# Nanobody variants against glutaredoxin-1

The starting design was a nanobody that sat against glutaredoxin-1 using all three CDR loops and part of its framework. All structures and outcomes here are computed predictions, plausible but untested by experiment.

Target sequence: MAQEFVTARIKGDKVVVFLKPLCPYCVMAKDVLSKYGFKSGHLEFIDITGRDDMSEIQDYLNKITGERTVPRVFIGKKCVGGGSDVKALDKSGKLEGMLKSIGSLQ

Starting design: EVQLVESGGGLVQPGRSLTLSCAASGFTFRNYLSGWYRQAPGKQRELVAAIDRRITYYADSVKGRFTISRDNAKNSIYLQMNSLRPEDTALYYCARLVGTDGFDKLVWGQGTQVTVSS

Folding the sequences together gives this model.
């Protein structure tokens, strides 16, 4: 259930963020990513708050990424980390190139 | 049991300053992600500022005007609000992350009202 939920949403050409909307690190990640011009459907924020399987989703995310925390940010099929990691990639100038390389930007 | 108590709200004119305080009991702010949220009438609660050991965060709408700080000796966090605008009018809440493995639940105070009006 949780594995299927997570794997069904991760695609090689999109950015997927598993988040809880009021979490400060999730807000940070959303702010950074929202600056870019994504193709329709190629940036997805997945709110796991209040789901019956929320803990199982976080357990599975921990299994595949090494971290149980939100946000979990996938650029294509690769987890790049959480909110501070995405901000660092943007600040260093690497993020735009990564987003372009997977074909997610207009 | 964890309790958060906000204070320092009030009615002020645009351009003025306020300092909000949040005192905690039942835990310490030192090692927890904490922050200030606000809720204007008819709107969803939004993050204003947050602090933990490593970072501070500010919403774009308050950057350069608001400053969050933490005083571990008094087990309190503060929000210094300068250059207040009418759109800052809201009920302001202090919050702390509850849980050990990420952001699972915020513990909220009762809130303190800030009204900015001429």
């Amino acid at each position: 259930m949780a594995q299927e939920f997570v794997t069904a949403r991760i695609k090689g050409d999109k950015v997927v963020v598993f988040l809880k909307p009021l979490c400060p690190y999730c807000v940070m990640a959303k702010d950074v990513l929202s600056k870019y011009g994504f193709k329709s459907g190629h940036l997805e924020f997945i709110d796991i708050t209040g789901r019956d399987d929320m803990s199982e989703i976080q357990d599975y995310l921990n299994k595949i990424t090494g971290e149980r925390t939100v946000p979990r940010v996938f650029i294509g099929k690769k987890c790049v980390g959480g909110g501070s990691d995405v901000k660092a990639l943007d600040k260093s100038g690497k993020l735009e190139g990564m987003l372009k390389s997977i074909g997610s930007l207009q | 049991e964890v309790q958060l108590v906000e204070s320092g709200g009030g009615l002020v004119q645009p351009g003025r300053s306020l300092t909000l305080s949040c005192a905690a009991s039942g835990f310490t702010f030192r090692n927890y992600l904490s922050g200030w949220y606000r809720q204007a009438p008819g709107k969803q609660r939004e993050l204003v500022a947050a602090i933990d050991r490593r970072i501070t965060y500010y919403a774009d709408s308050v950057k350069g005007r608001f400053t969050i700080s933490r005083d571990n000796a008094k087990n309190s966090i503060y929000l210094q609000m300068n250059s207040l605008r009418p759109e800052d009018t809201a009920l302001y809440y202090c919050a702390r992350l509850v849980g050990t493995d990420g952001f699972d639940k915020l513990v909220w105070g009762q809130g303190t009202q800030v009204t900015v009006s001429s």

Residues are numbered sequentially along each chain, not by an antibody scheme. The binder's Leu33, Leu47, Ala50 and Phe103 surrounded target Pro24, while its Tyr37 and Trp108 lay against target Leu22. CDR2 met target Tyr25, Val27, Met28 and Asp31. In CDR3, Asp101 and Asp104 formed salt bridges with target Arg68 and Lys20, respectively.

## Isoleucine 55 to leucine

With isoleucine 55 swapped to leucine, the binder was predicted to hold the target about as firmly. This CDR2 residue still touched target Tyr25 but left Met28, apparently at little cost. The start remained the running best.

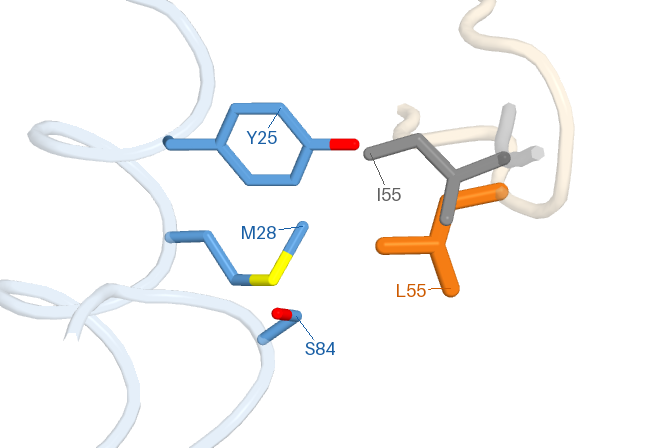
Isoleucine 55 (old side chain, gray) to leucine (new, orange), with target Tyr25 and Met28 in blue. Here and below, any dashes link polar atoms that lie close in one sampled model; the text follows the consensus of the predictions, so the two can differ.

## Phenylalanine 103 to methionine

After the swap of phenylalanine 103 to methionine, the modelled complex stayed about as stable. The CDR3 phenylalanine had covered target Lys20, Leu22, Cys23 and Pro24, whereas methionine only grazed Lys20 and Cys23. The contacts did not explain this tolerance, and phenylalanine stayed.

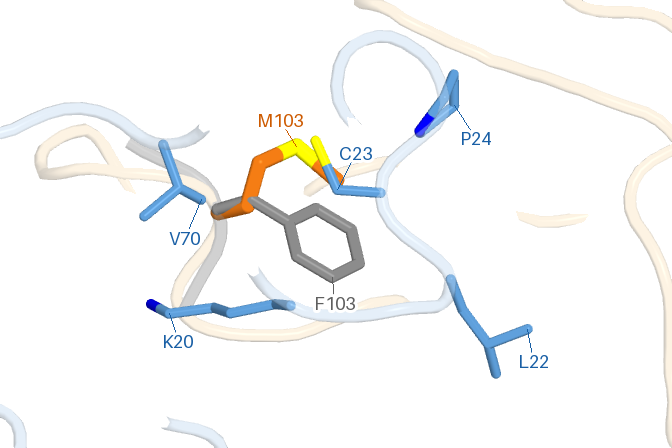
Phenylalanine 103 to methionine, with target Lys20, Leu22, Cys23 and Pro24.

## Leucine 33 to phenylalanine and tyrosine 57 to isoleucine

In this binder, swapping leucine 33 to phenylalanine and tyrosine 57 to isoleucine boosted predicted binding. Position 33 in CDR1 kept its contact with target Pro24 and Tyr25. Position 57 in CDR2 traded target Val27 and a hydrogen bond to Asp31 for nonpolar contact with Pro24, Tyr25 and Met28. Hydrogen bonds to target Tyr25 and Lys20 were lost elsewhere. This variant became the running best, though it could not separate the two swaps.

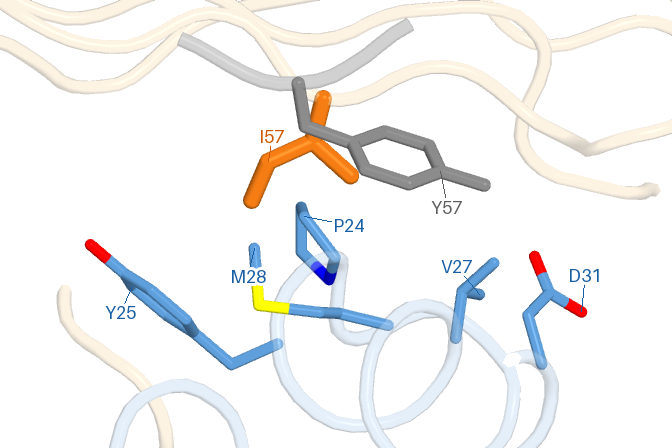
Tyrosine 57 to isoleucine, with target Pro24, Tyr25, Val27, Met28 and Asp31.

## Asparagine 31 to aspartate and isoleucine 57 to tyrosine

With asparagine 31 swapped to aspartate and isoleucine 57 to tyrosine, the binder was predicted to hold the target far less firmly. Binder position 31 made no lasting contact in either form. Tyrosine regained its hydrogen bond to target Asp31 but left Pro24 and Tyr25, and the binder shifted.

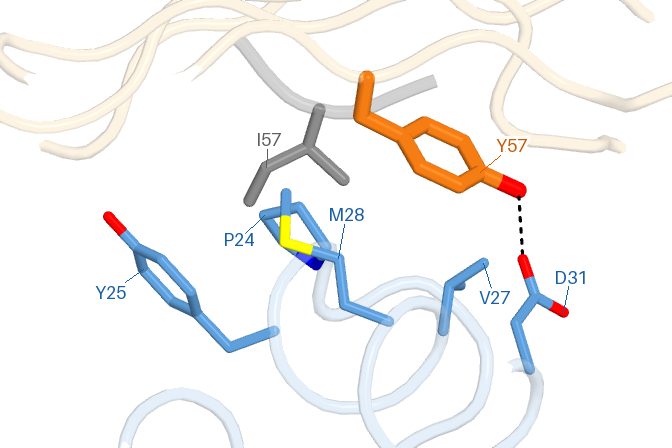
Isoleucine 57 to tyrosine, with target Pro24, Tyr25 and Asp31.

## Leucine 97 to isoleucine

After the swap of leucine 97 to isoleucine, the computed complex held together much as before. Both of these similarly sized CDR3 side chains rested on target Pro24, and the running best was unchanged.

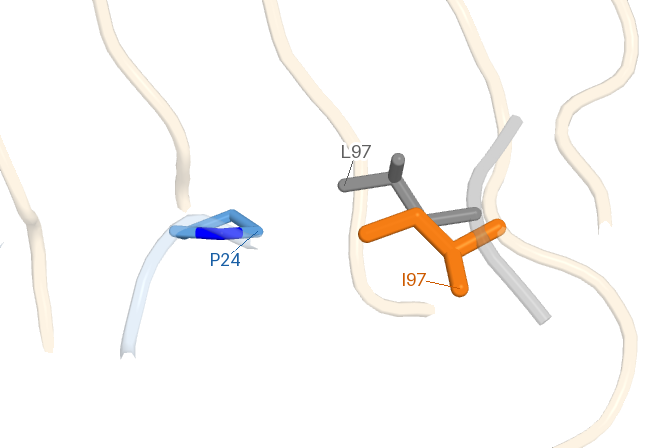
Leucine 97 to isoleucine, with target Pro24.

## Phenylalanine 103 to arginine

In this binder, swapping phenylalanine 103 to arginine reduced predicted binding. The ring had lain on target Leu22, Cys23 and Pro24, while arginine found no stable partner. A charged side chain probably suited this nonpolar patch less than phenylalanine or methionine did.

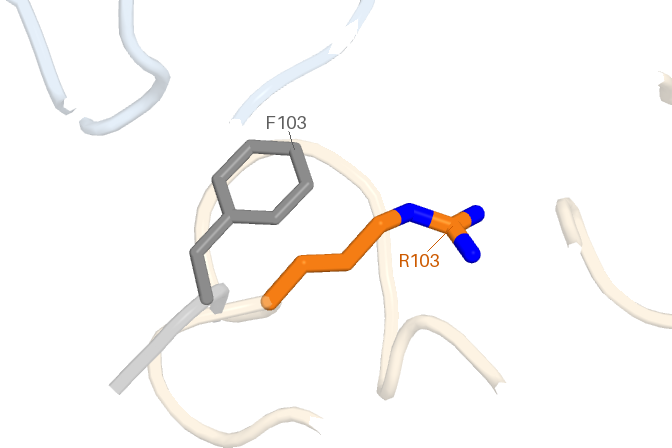
Phenylalanine 103 to arginine, with the old binder laid onto the new pose.

## Tyrosine 32 to aspartate and isoleucine 57 to tyrosine

With tyrosine 32 swapped to aspartate and isoleucine 57 to tyrosine, the binder was expected to hold the target less firmly. Neither residue at CDR1 position 32 engaged the target consistently. Binder Tyr57 again reached target Asp31, and the shifted binder lost the contact between its Ala50 and target Pro24.

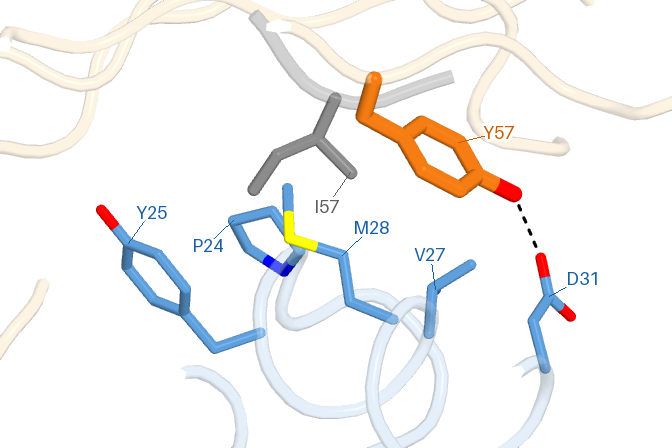
Isoleucine 57 to tyrosine, with target Pro24, Val27, Met28 and Asp31.

## Phenylalanine 33 to tryptophan and isoleucine 57 to tyrosine

Owing to the swaps of phenylalanine 33 to tryptophan and isoleucine 57 to tyrosine, the modelled complex weakened greatly. The larger ring at 33 still met target Pro24 and Tyr25, but tyrosine left them for Val27 and Asp31 as the binder moved. Two bulkier side chains may have been hard to accommodate together.

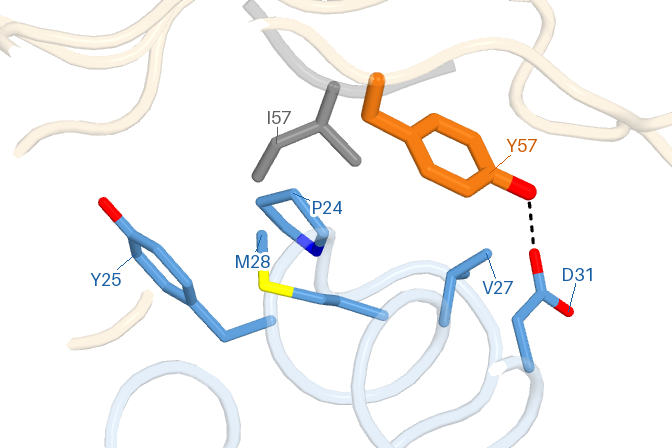
Isoleucine 57 to tyrosine, with target Pro24, Tyr25, Val27 and Asp31.

## Isoleucine 57 to tyrosine

In this binder, swapping isoleucine 57 to tyrosine alone reduced predicted binding. The binder shifted and gained hydrogen bonds to target Asp31 and Tyr25, but its positions 50, 57 and 103 all came off target Pro24. This isolated the cost of tyrosine and suggested that enclosing the proline mattered more than those bonds.

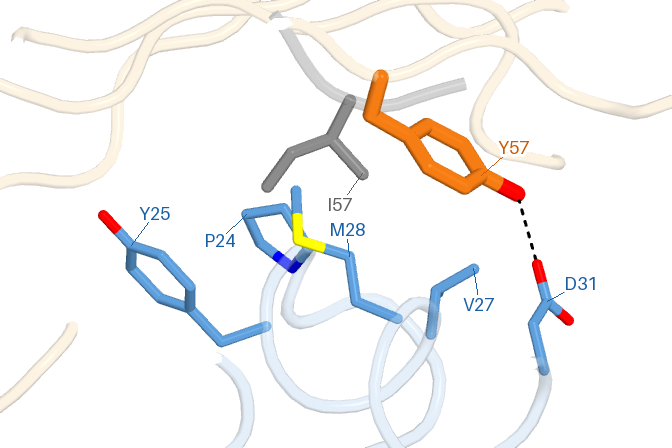
Isoleucine 57 to tyrosine, with target Pro24, Tyr25, Met28 and Asp31.

## Isoleucine 57 to methionine

With isoleucine 57 swapped to methionine, the binder was predicted to grip the target less firmly. Both touched target Pro24, Tyr25 and Met28, so the contacts offered no explanation. Methionine's more flexible chain may have cost more to fix in place.

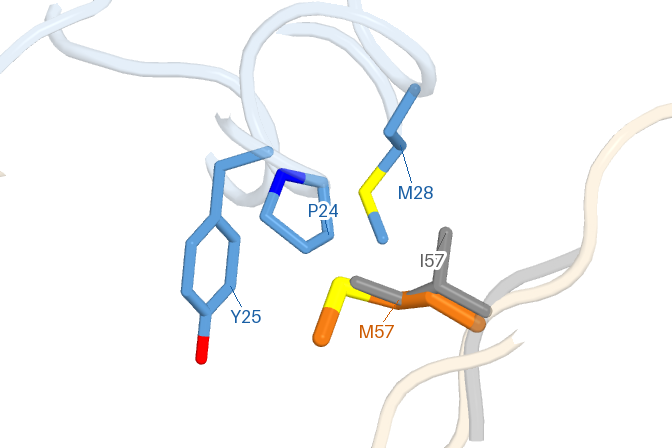
Isoleucine 57 to methionine, with target Pro24, Tyr25 and Met28.

## Alanine 50 to leucine

Owing to the swap of alanine 50 to leucine, the computed complex weakened sharply, and the binder could not be placed reliably. This CDR2 alanine had sat directly against target Pro24, probably leaving little room for more than a methyl group.

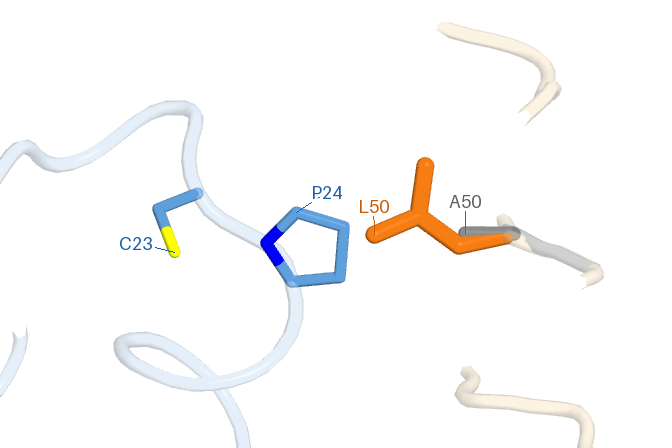
Alanine 50 to leucine, laid onto the earlier design's pose, with target Cys23 and Pro24.

## Isoleucine 57 to tyrosine and threonine 100 to glutamate

With isoleucine 57 swapped to tyrosine and threonine 100 to glutamate, the binder was expected to hold the target far less firmly. Tyrosine again exchanged target Pro24 and Tyr25 for Val27 and Asp31. CDR3 position 100 only brushed target Thr69 before and after, so the size of the drop went unexplained.

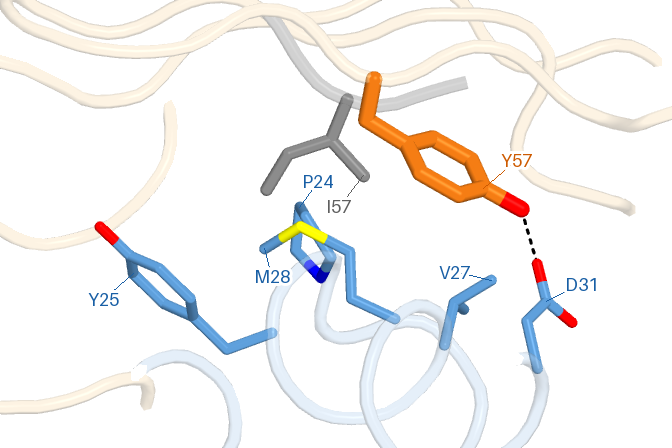
Isoleucine 57 to tyrosine, with target Pro24, Tyr25, Val27 and Asp31.

## Leucine 97 to histidine

Owing to the swap of leucine 97 to histidine, the modelled complex strengthened. Leucine had touched target Pro24, while histidine had no persistent target contact. However, the backbones of binder Gly102 and Phe103 gained hydrogen bonds to target Gln58 and Lys20, respectively, and binder Asp52 regained its bond to target Tyr25. Histidine may have acted indirectly, by reshaping CDR3. This variant became the running best.

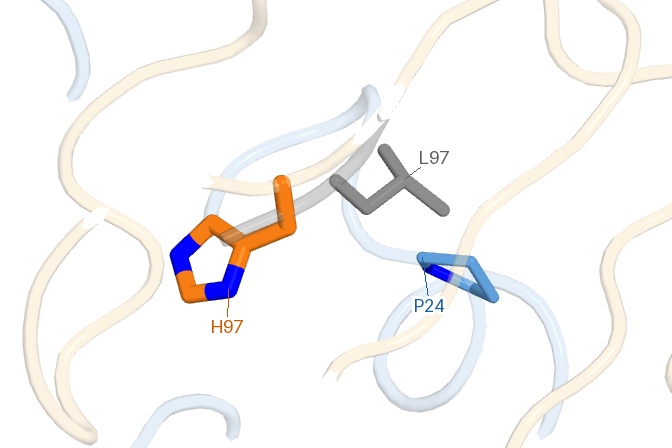
Leucine 97 to histidine, with target Pro24.

## Isoleucine 57 to phenylalanine

In this binder, swapping isoleucine 57 to phenylalanine reduced predicted binding. The ring still met target Pro24, Tyr25 and Met28, though binder Asp60 lost contact with target Asp31. Taken with tyrosine and methionine, this suggested a preference for isoleucine's compact, branched shape.

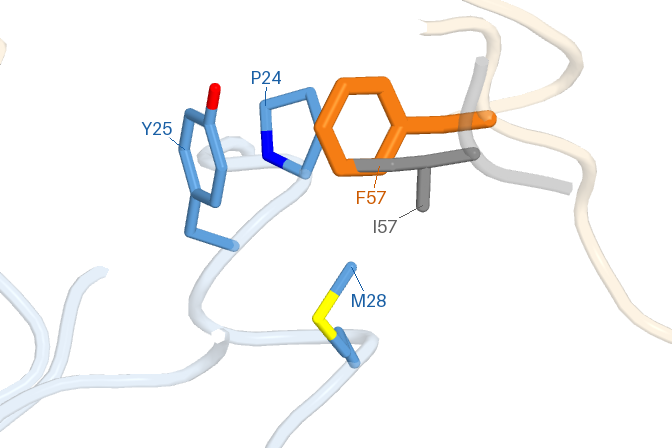
Isoleucine 57 to phenylalanine, with target Pro24, Tyr25 and Met28.

## Alanine 50 to isoleucine and aspartate 104 to lysine

With alanine 50 swapped to isoleucine and aspartate 104 to lysine, the binder was predicted to hold the target far less firmly, and its placement became uncertain. Isoleucine added bulk where alanine had met target Pro24, and lysine reversed a charge that had paired with target Lys20 and Arg68. Crowding, repulsion or both could have been responsible.

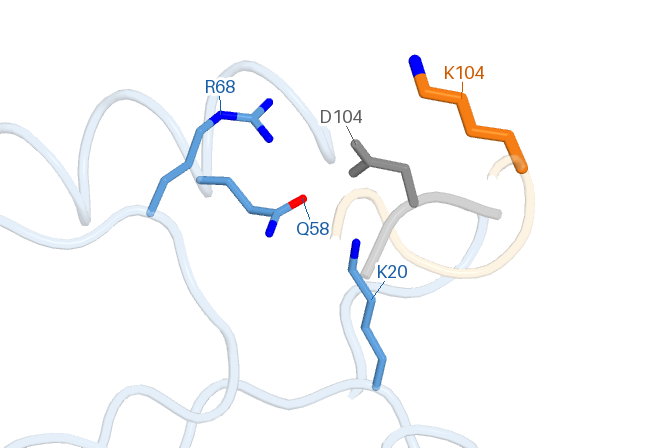
Aspartate 104 to lysine, laid onto the earlier design's pose, with target Lys20, Gln58 and Arg68.

## Phenylalanine 103 to tryptophan

After the swap of phenylalanine 103 to tryptophan, the computed complex stayed about as strong. Tryptophan kept target Lys20, Cys23 and Pro24 but left Leu22. Hydrogen bonds lost at binder positions 52, 102 and 103 may have been offset by new ones from its Asp60 and Asp101 backbones. Phenylalanine was kept.

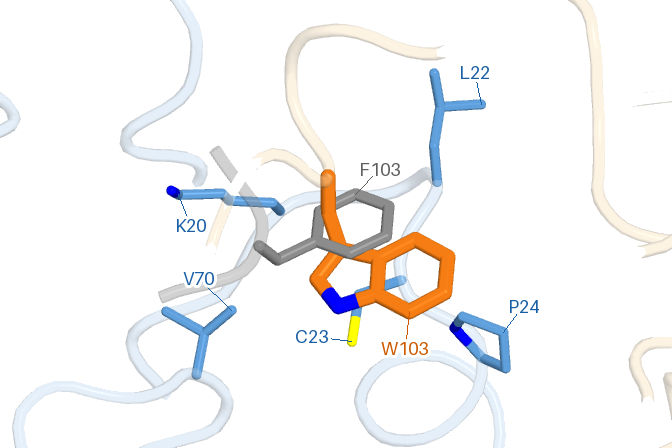
Phenylalanine 103 to tryptophan, with target Lys20, Leu22, Cys23 and Pro24.

## Leucine 106 to tryptophan

In this binder, swapping leucine 106 to tryptophan reduced predicted binding. Both CDR3 side chains lay on target Leu22, but the backbone hydrogen bonds from binder Gly102 to target Gln58 and from binder Phe103 to target Lys20 disappeared. The large ring may have displaced the loop.

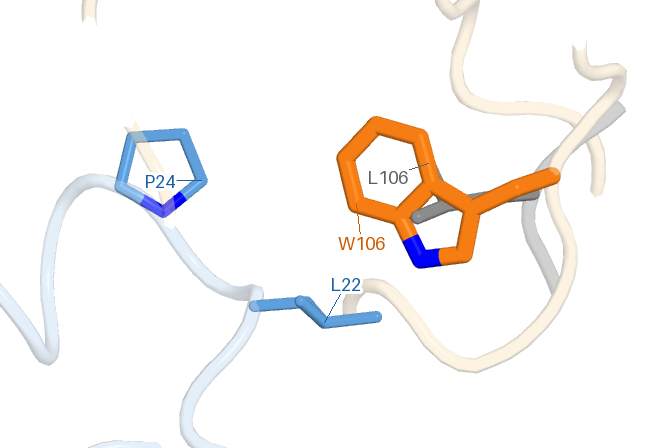
Leucine 106 to tryptophan, with target Leu22 and Pro24.

## Phenylalanine 33 to leucine

With phenylalanine 33 swapped to leucine, the binder was predicted to hold the target more firmly. Since binder His97 arrived, the ring had touched only target Pro24, whereas leucine reached Tyr25 too, which may explain the gain. This variant restored the starting residue and became the running best.

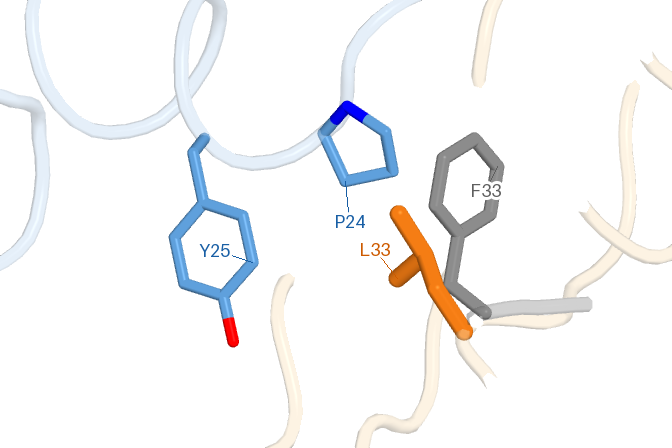
Phenylalanine 33 to leucine, with target Pro24 and Tyr25.

## Isoleucine 55 to tyrosine

Owing to the swap of isoleucine 55 to tyrosine, the modelled complex weakened. Isoleucine had only skimmed target Tyr25 and Met28, while the new ring pressed on Tyr25. Binder Asp52 no longer lay against that residue, nor binder Phe103 against target Lys20, so the added contact seemed to come at the expense of others.

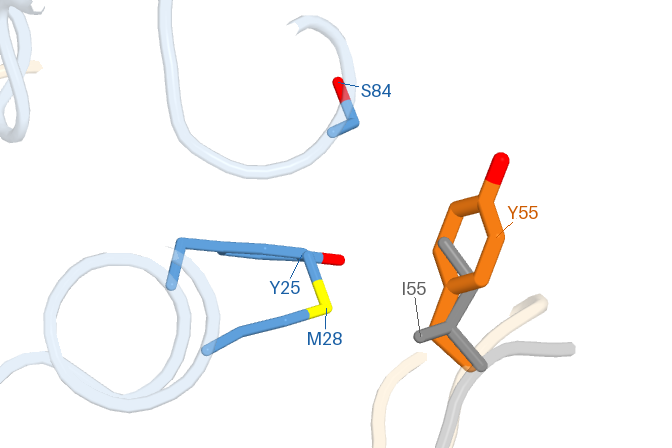
Isoleucine 55 to tyrosine, with target Tyr25 and Met28.

## The resulting design

The best design overall came from the swap of phenylalanine 33 to leucine, and it was predicted to bind far better than the start. Its net changes were tyrosine 57 to isoleucine and leucine 97 to histidine.

Final design: EVQLVESGGGLVQPGRSLTLSCAASGFTFRNYLSGWYRQAPGKQRELVAAIDRRITIYADSVKGRFTISRDNAKNSIYLQMNSLRPEDTALYYCARHVGTDGFDKLVWGQGTQVTVSS

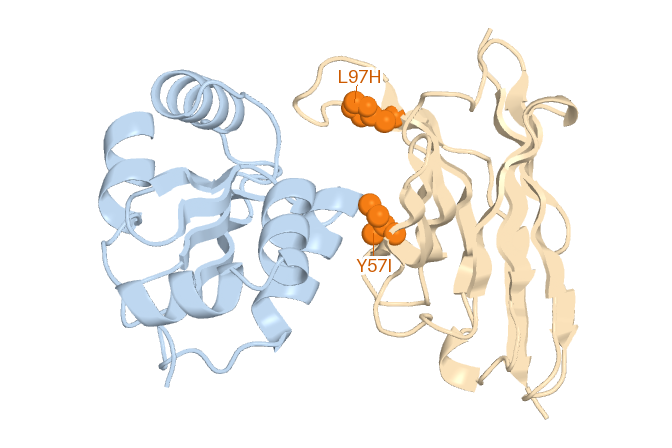
The whole final complex, with the target pale blue, the binder pale orange and its changed side chains, Ile57 and His97, as orange spheres.

## What this target wanted from a binder

The predictions favored a close nonpolar fit around target Pro24 and Tyr25, built from the binder's Leu33, Leu47, a small Ala50 and a branched Ile57. Binder position 103 suited a large nonpolar residue, whether phenylalanine, methionine or tryptophan, while framework Tyr37 and Trp108 covered target Leu22.

Around that core, they favored histidine at binder position 97, which came with CDR3 backbone hydrogen bonds to target Lys20 and Gln58. The best design also paired binder Asp104 with target Arg68 and binder Lys63 with target Asp31, although neither salt bridge was tested alone.

The binder changes they disfavored were added bulk at position 50, tyrosine at 55, tyrosine, phenylalanine or methionine at 57, arginine at 103 and tryptophan at 106.